The target was a pyridoxamine 5'-phosphate oxidase N-terminal domain-containing protein.

Target sequence: MNEEIKKIIEENPLALATINKKGEPDIIAVASVKLKDNKIIITDNYMKTTIENIEYNPNISLVGWNKKMEGYNIRGIAEYFIKGAWIDYVKSIPENKDEPCKGAIVIEIKQYKKSK

Starting nanobody sequence: QVQLQESGGGLVQAGGSLRLSCAASGRTFSATLRGWYRQAPGKEREFVATIDRKGDTAYADSVKGRFTISRDNAKNTVYLQMNSLKPEDTAVYYCAALALELDEAAQILQLIIYWGQGTQVTVSS

Folding the sequences together gives this model.
Amino acid sequence: MNEEIKKIIEENPLALATINKKGEPDIIAVASVKLKDNKIIITDNYMKTTIENIEYNPNISLVGWNKKMEGYNIRGIAEYFIKGAWIDYVKSIPENKDEPCKGAIVIEIKQYKKSK
Amino acid sequence: QVQLQESGGGLVQAGGSLRLSCAASGRTFSATLRGWYRQAPGKEREFVATIDRKGDTAYADSVKGRFTISRDNAKNTVYLQMNSLKPEDTAVYYCAALALELDEAAQILQLIIYWGQGTQVTVSS
Repeated sequence: MNEEIKKIIEENPLALATINKKGEPDIIAVASVKLKDNKIIITDNYMKTTIENIEYNPNISLVGWNKKMEGYNIRGIAEYFIKGAWIDYVKSIPENKDEPCKGAIVIEIKQYKKSK
Repeated sequence: QVQLQESGGGLVQAGGSLRLSCAASGRTFSATLRGWYRQAPGKEREFVATIDRKGDTAYADSVKGRFTISRDNAKNTVYLQMNSLKPEDTAVYYCAALALELDEAAQILQLIIYWGQGTQVTVSS
């Protein structure tokens, strides 16, 4: 994983799409996103529908971009944690100090493409 | 489906000013960022300026203080005011729009960049 995608993921807000039980997309903005162990880690402070969608259908689409229009399209498989090492990790992130840190979304990247 | 139309390029003397315009068409067009890039002969295309939906801007260091990007939402048009022009600003200027689109067939988000055709700006010494 190169440094360009890591900077975009970690330094910019992203858009996350999940699929509900009707097959319809739900799209939210996400922040507090890290690349760790070649996985994308999203802190869940206040999510509801997105978590329900992930638990039903783990396929997700994630996009991020910077102020220079440099961006990535990412597809992956998400898993959600409320205890264990991944929740400990998100609670340790300095930017999450004083946040609920209700859970951690851990995404295994299936593919990514730089936007053209 | 989305078309960007530049105007306002031309020949100008060093120290002069020029205003580029980029009108976007497409009835459902919605861009996350609008901006300008430029390409001088023998060089790679380079970032000049962007503006987001909130009006927040970013500029290349080489143009800060001289160029101003702005947006007229009613006309769906983005402008680049270029002041204190230098011969080094000579380039083809491309407007661009970064759009977040849903590919309904695949149910995935995609970032797509739409590019204009480019307009020549020539700054004589």

All structures and effects on binding described here came from computer prediction, not from laboratory measurement.

The first trial made the swap p.Gly35Leu in the nanobody's CDR1 (numbering runs sequentially along each chain), where glycine grazed the target's Met69. It yielded a binder predicted to grip far less firmly than the baseline, meaning the best design so far. No reliable binding pose emerged, perhaps because there was no room for a side chain here.

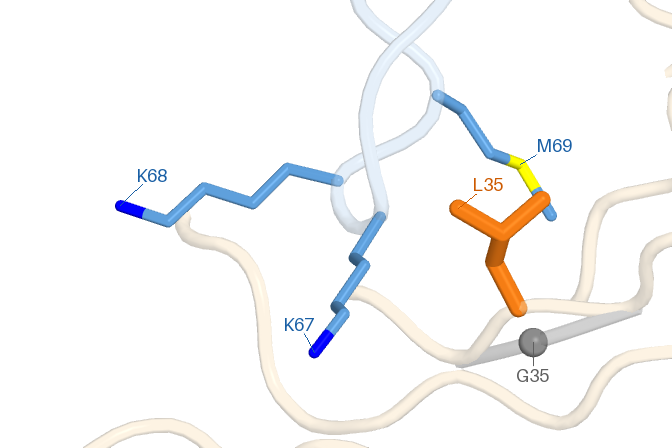
The p.Gly35Leu variant laid onto the baseline pose, with the old residue gray, the new one orange, and target Lys67, Lys68 and Met69 blue. Here and below, any dashes link polar atoms that lie close in one sampled model; the discussion ignores those that don't recur across predictions.

Next came p.Ala96Ile in CDR3, at an alanine resting against target Met69. All told, the variant was expected to bind more weakly. Isoleucine still met Met69, and binder Ile113 picked up target Ser115, so the contacts did not explain the loss.

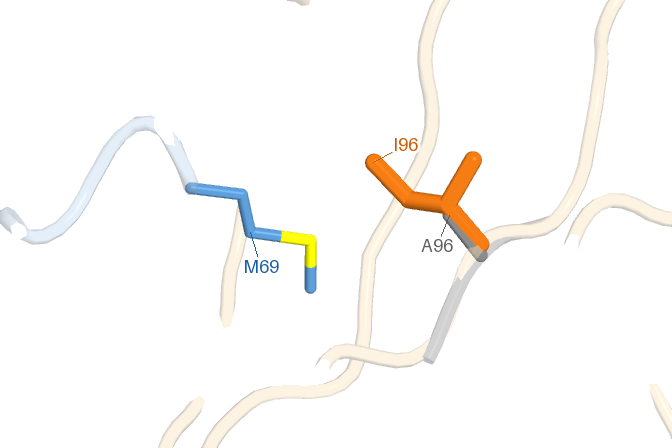
The p.Ala96Ile swap beside target Met69.

The swap p.Leu33Tyr replaced a CDR1 leucine lying against target Trp65, Lys67 and Met69. Relative to the baseline, modelled binding deteriorated sharply. Tyrosine kept those partners, but binder Ala96 lost Met69, suggesting that the larger ring disturbed the packing nearby.

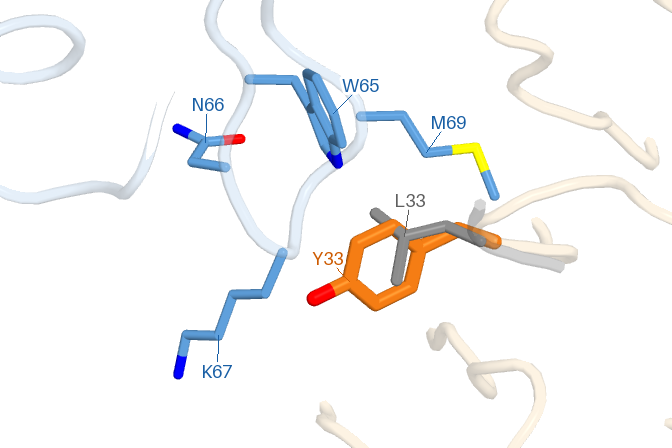
The p.Leu33Tyr swap with target Trp65, Lys67 and Met69.

In CDR3, p.Leu111Phe changed a leucine that nestled among target Val63, Trp65, Gly71 and Ser115 and hydrogen-bonded through its backbone to Asn73. The predicted outcome was a large loss of affinity. The binder could not be placed with confidence, and the rigid ring probably fitted this spot less well than leucine.

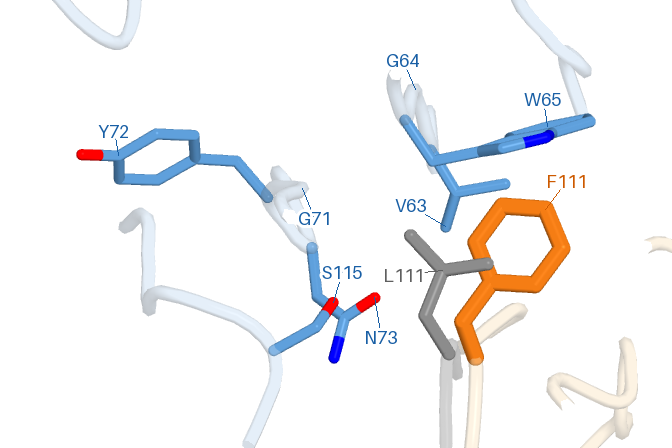
The p.Leu111Phe swap among target Val63, Trp65, Gly71, Asn73 and Ser115.

With p.Ala97Asn, a CDR3 alanine that only brushed target Met69 became polar. Computed binding moved in neither direction to speak of. Asparagine stayed just as peripheral, which may explain the tolerance, although binder Thr32 gained a hydrogen bond to target Trp65. The swap was not kept.

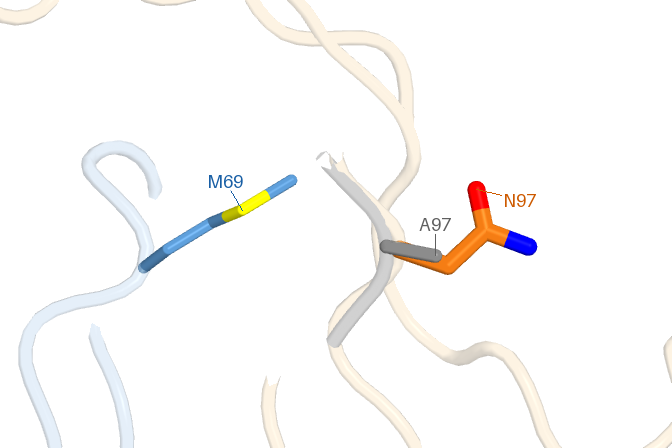
The p.Ala97Asn swap near target Met69.

In CDR2, p.Thr50Gly removed a side chain that hydrogen-bonded to the backbone of target Lys67 and leaned on Met69. The resulting binder was predicted to hold on less firmly. Glycine made no lasting contact, so threonine's interactions had likely been useful.

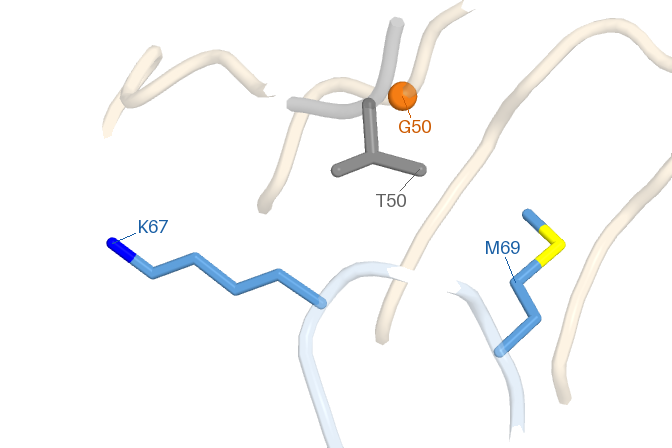
The p.Thr50Gly swap with target Lys67 and Met69.

The next trial paired p.Gly35Arg, at the fringe of target Met69, with p.Leu100Ile, at a CDR3 leucine touching target Val63. Overall, the variant bound much more weakly in the prediction. It had no dependable pose. Crowding at position 35 was again plausible, though the two effects could not be separated.

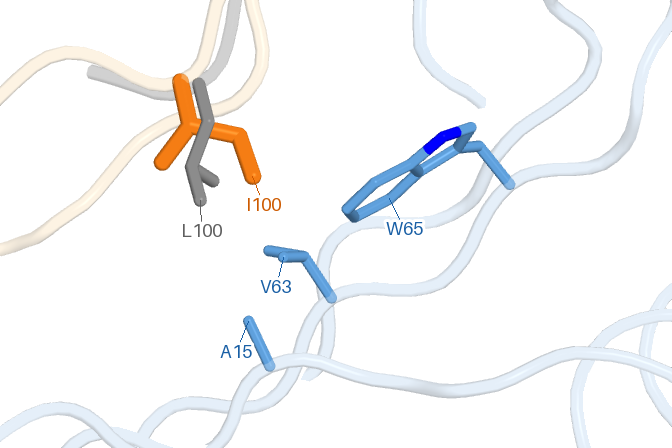
The p.Leu100Ile swap laid onto the baseline pose, near target Ala15, Val63 and Trp65.

Back in CDR1, p.Thr32Leu replaced a threonine that sat against target Trp65. Modelled binding improved, and this variant became the baseline. Leucine touched the same tryptophan, and its larger, wholly nonpolar side chain probably suited the indole ring better.

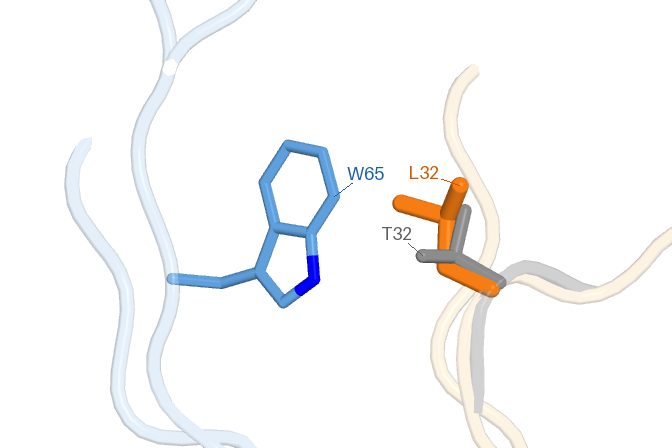
The p.Thr32Leu swap beside target Trp65.

Then p.Leu32Ile altered that leucine on target Trp65, while p.Gly35Val replaced the glycine near Met69. The prediction was a steep drop in affinity, with no trustworthy pose. Since every side chain tried at position 35 had accompanied such a result, the trial said little about isoleucine at 32.

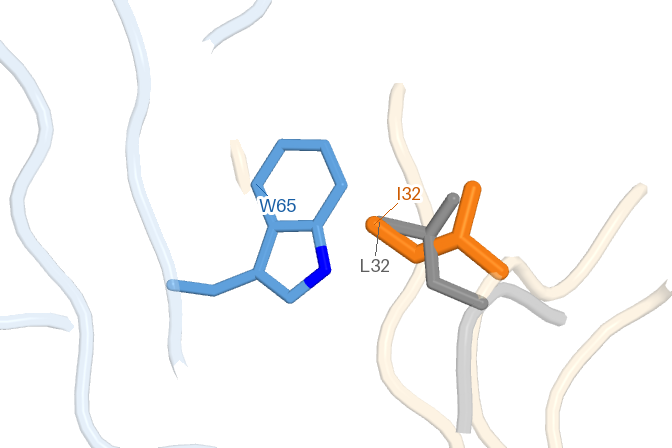
The p.Leu32Ile swap beside target Trp65.

The swap p.Leu102Trp enlarged a CDR3 residue in contact with target Pro25. Computed binding moved upward, and the swap joined Leu32 in the baseline. Tryptophan kept Pro25 and also reached target Ala17 and Ile19. Covering more of this hydrophobic patch apparently outweighed a lost contact between binder Ile108 and target Ser61.

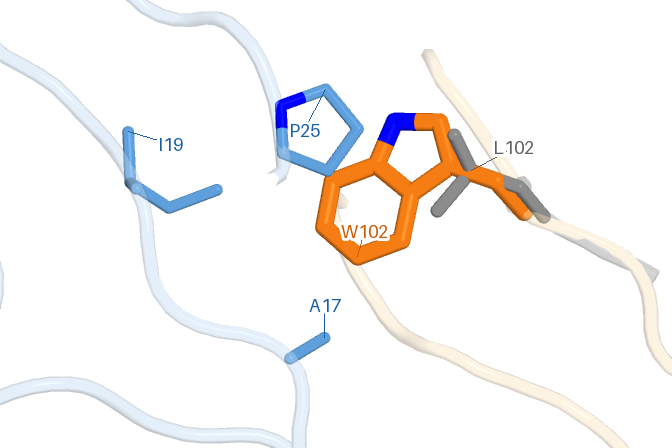
The p.Leu102Trp swap with target Ala17, Ile19 and Pro25.

Two CDR3 swaps followed: p.Leu111Ser, at the leucine on target Val63, Trp65, Gly71 and Ser115, and p.Ile113Asp, at an isoleucine on Met69 and Lys116. They gave a binder with a far looser predicted grip. Serine hydrogen-bonded to target Asn73 and Ser115 but gave up leucine's packing, and aspartate kept only Lys116. The new polar bonds seemed a poor trade for buried hydrophobic surface.

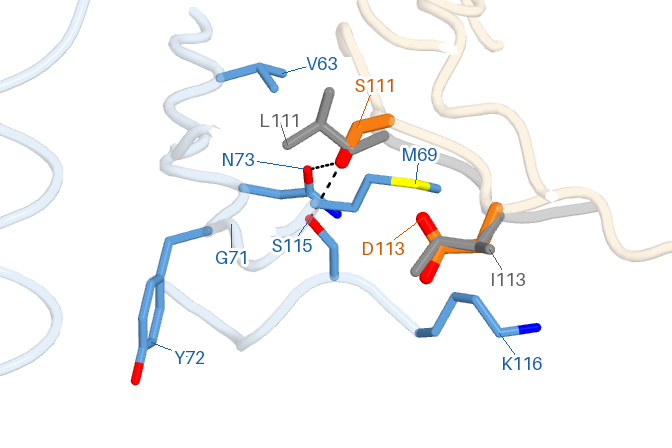
The p.Leu111Ser and p.Ile113Asp swaps with target Val63, Met69, Asn73, Ser115 and Lys116.

On its own, p.Leu111Glu put a charge where leucine lay against target Val63 and Trp65. On balance, the variant was expected to bind more weakly. Glutamate touched Val63 and hydrogen-bonded to Ser115, but lost Trp65, Gly71 and the backbone bond to Asn73, while binder Ile113 let go of target Lys116. Partly burying a carboxylate here was probably costly.

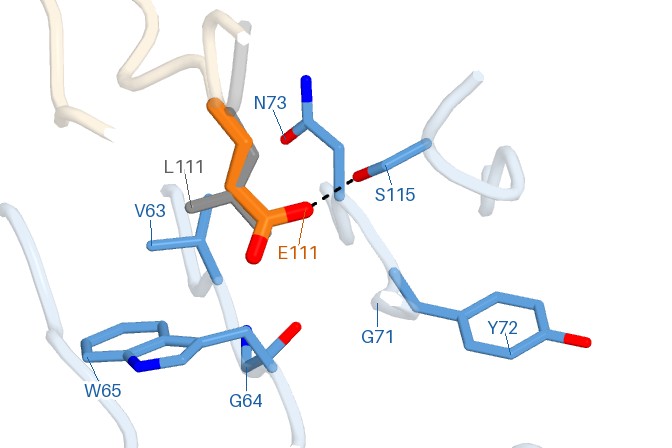
The p.Leu111Glu swap among target Val63, Trp65, Gly71, Asn73 and Ser115.

Another trial combined p.Leu111His, on that same target patch, with p.Ile113Glu, at the isoleucine contacting Met69 and Lys116. Against the baseline, modelled binding worsened greatly. Histidine retained Val63 and Gly71 and hydrogen-bonded to Ser115, but lost Trp65 and Asn73. Glutamate scarcely reached the target, and binder Thr50 slipped off Met69. This stretch again appeared to prefer aliphatic side chains.

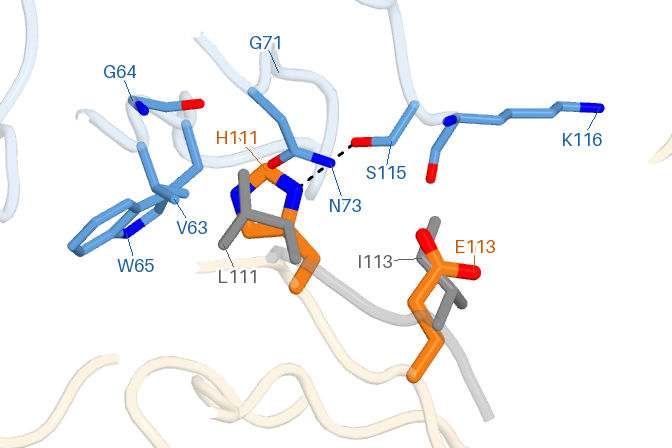
The p.Leu111His and p.Ile113Glu swaps with target Val63, Trp65, Gly71, Ser115 and Lys116.

The swap p.Gly35Leu returned beside target Met69, now with p.Ile113Met at the isoleucine touching Met69 and Lys116. The predicted result was a large loss of affinity. No credible pose was found, as with p.Gly35Leu alone, so methionine's own effect remained unknown.

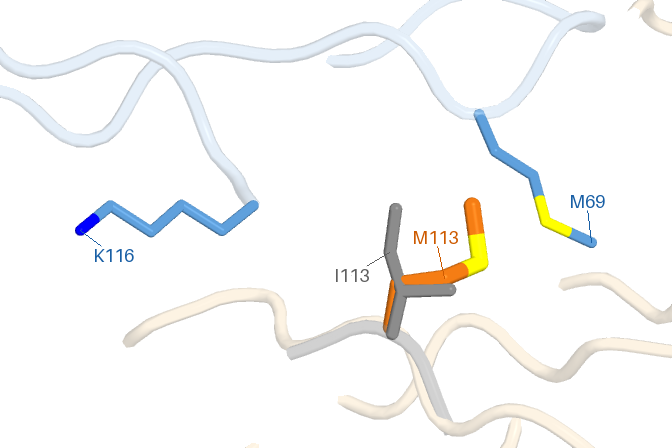
The p.Ile113Met swap laid onto the baseline pose, near target Met69 and Lys116.

Elsewhere in CDR3, p.Leu100Val shortened a leucine that by now only skimmed target Ala15, Ile27 and Val63, and p.Ile108Glu replaced an isoleucine lying along target Arg75. Computed binding went up, and both swaps entered the baseline. Valine settled against Val63 and Trp65, while glutamate stayed on Arg75 and added a salt bridge. Binder Leu109 gained packing against target Leu16 and Ser61, though Leu111 lost its backbone bond to target Asn73 and Ile113 lost target Lys116. Either charge pairing or closer packing could have explained the gain.

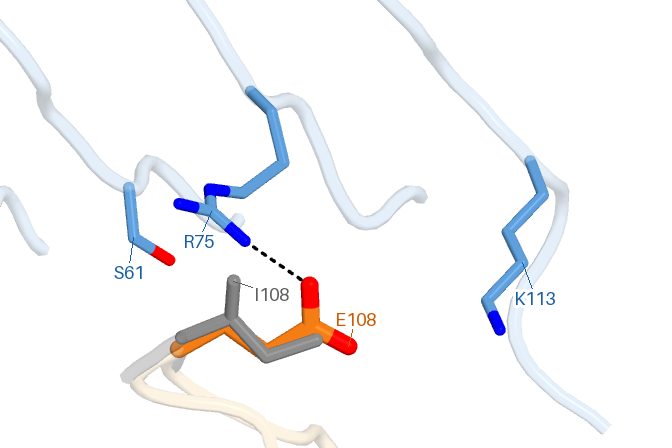
The p.Ile108Glu swap with target Ser61, Arg75 and Lys113.

Next, p.Gln107Arg changed a CDR3 glutamine hovering near target Ile19, Gly23 and Arg75, alongside p.Leu111Phe at the leucine on Val63 and Trp65. The pair yielded a binder predicted to grip less firmly. Arginine hydrogen-bonded to the backbone of Gly23, and the backbones of binder residues 106 and 107 bonded to Arg75. Phenylalanine traded Val63 for target Glu70 and, given its earlier result alone, was the likelier cause.

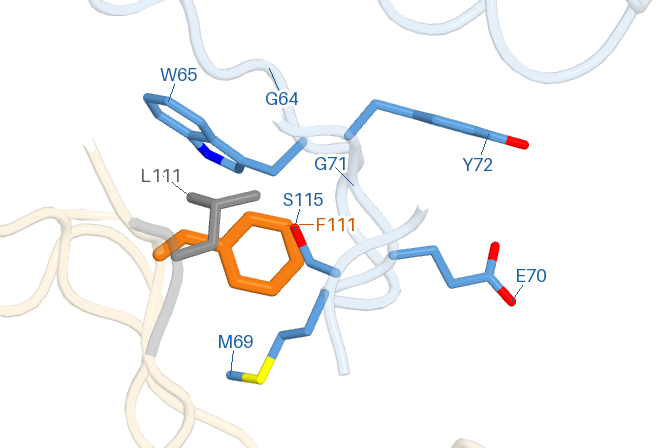
The p.Leu111Phe swap among target Trp65, Glu70, Gly71 and Ser115.

The swap p.Arg34Met, at a CDR1 arginine glancing off target Met69, came with p.Val100Leu, at the valine on target Val63 and Trp65. All told, predicted binding was about the same, and the baseline stood. Methionine hardly met Met69 either, and leucine rested on target Ala15 instead. Unless the effects cancelled, position 100 accepted either side chain.

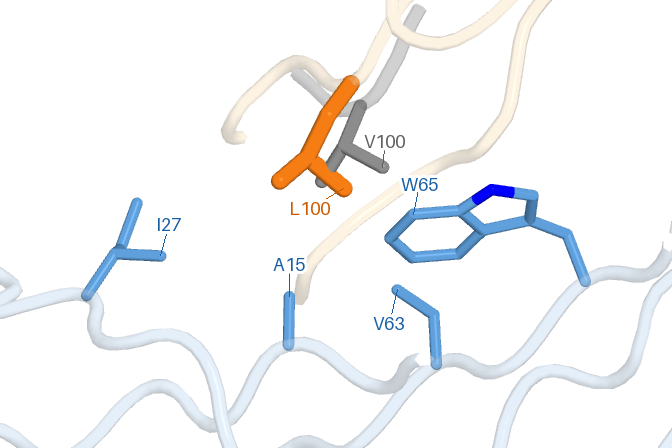
The p.Val100Leu swap with target Ala15, Ile27, Val63 and Trp65.

With p.Glu108Ile, the glutamate paired with target Arg75 reverted to isoleucine. Relative to the baseline, modelled binding deteriorated. Isoleucine touched target Ser61 and Arg75, and binder Leu111 reached target Tyr72 and recovered its backbone bond to Asn73, but the salt bridge was gone. This isolated the value of Glu108, which most likely came from its charge.

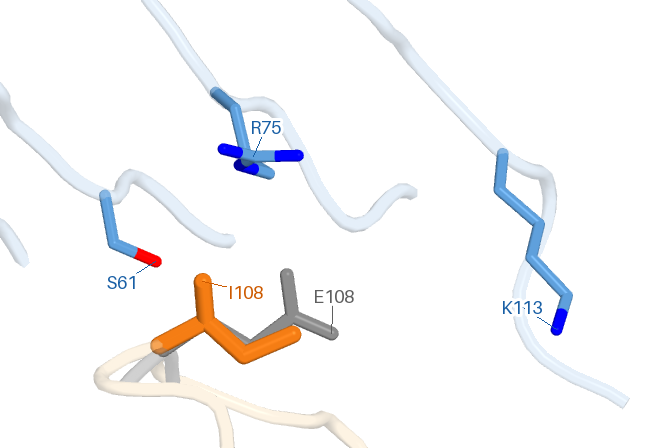
The p.Glu108Ile swap with target Ser61, Arg75 and Lys113.

The best design overall carried p.Thr32Leu, p.Leu100Val, p.Leu102Trp and p.Ile108Glu. It had a confidently modelled interface and was predicted to bind far better than the start.

Final nanobody sequence: QVQLQESGGGLVQAGGSLRLSCAASGRTFSALLRGWYRQAPGKEREFVATIDRKGDTAYADSVKGRFTISRDNAKNTVYLQMNSLKPEDTAVYYCAALAVEWDEAAQELQLIIYWGQGTQVTVSS

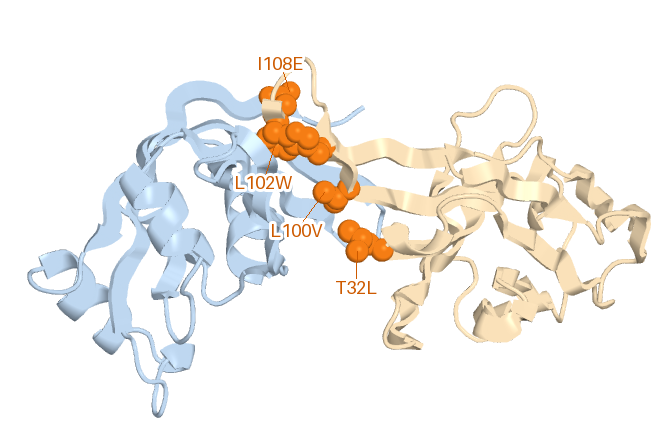
The whole final complex, with the target pale blue, the binder pale orange, and side chains that differ from the start as orange spheres.

For this target, the predictions favored a largely hydrophobic binder surface with a few well-placed polar groups. That meant leucines at binder positions 32, 33 and 111 around target Trp65, a broad tryptophan at 102 over target Ala17, Ile19 and Pro25, and glutamate at 108 facing target Arg75. Position 50 did better with a threonine that could bond to the target's backbone, while valine or leucine seemed to serve at 100. The binder's Tyr37, Phe47, Ala58, Leu98, Leu109 and Gln110 also lined the final interface but were never varied.

The predictions favored keeping binder Gly35 and Ala96 small near target Met69. They also leaned against acids at 113, though these were tried only alongside other swaps. The clearest things to avoid were added bulk at 35, tyrosine at 33, and aromatic or polar replacements for Leu111, even those that brought new hydrogen bonds.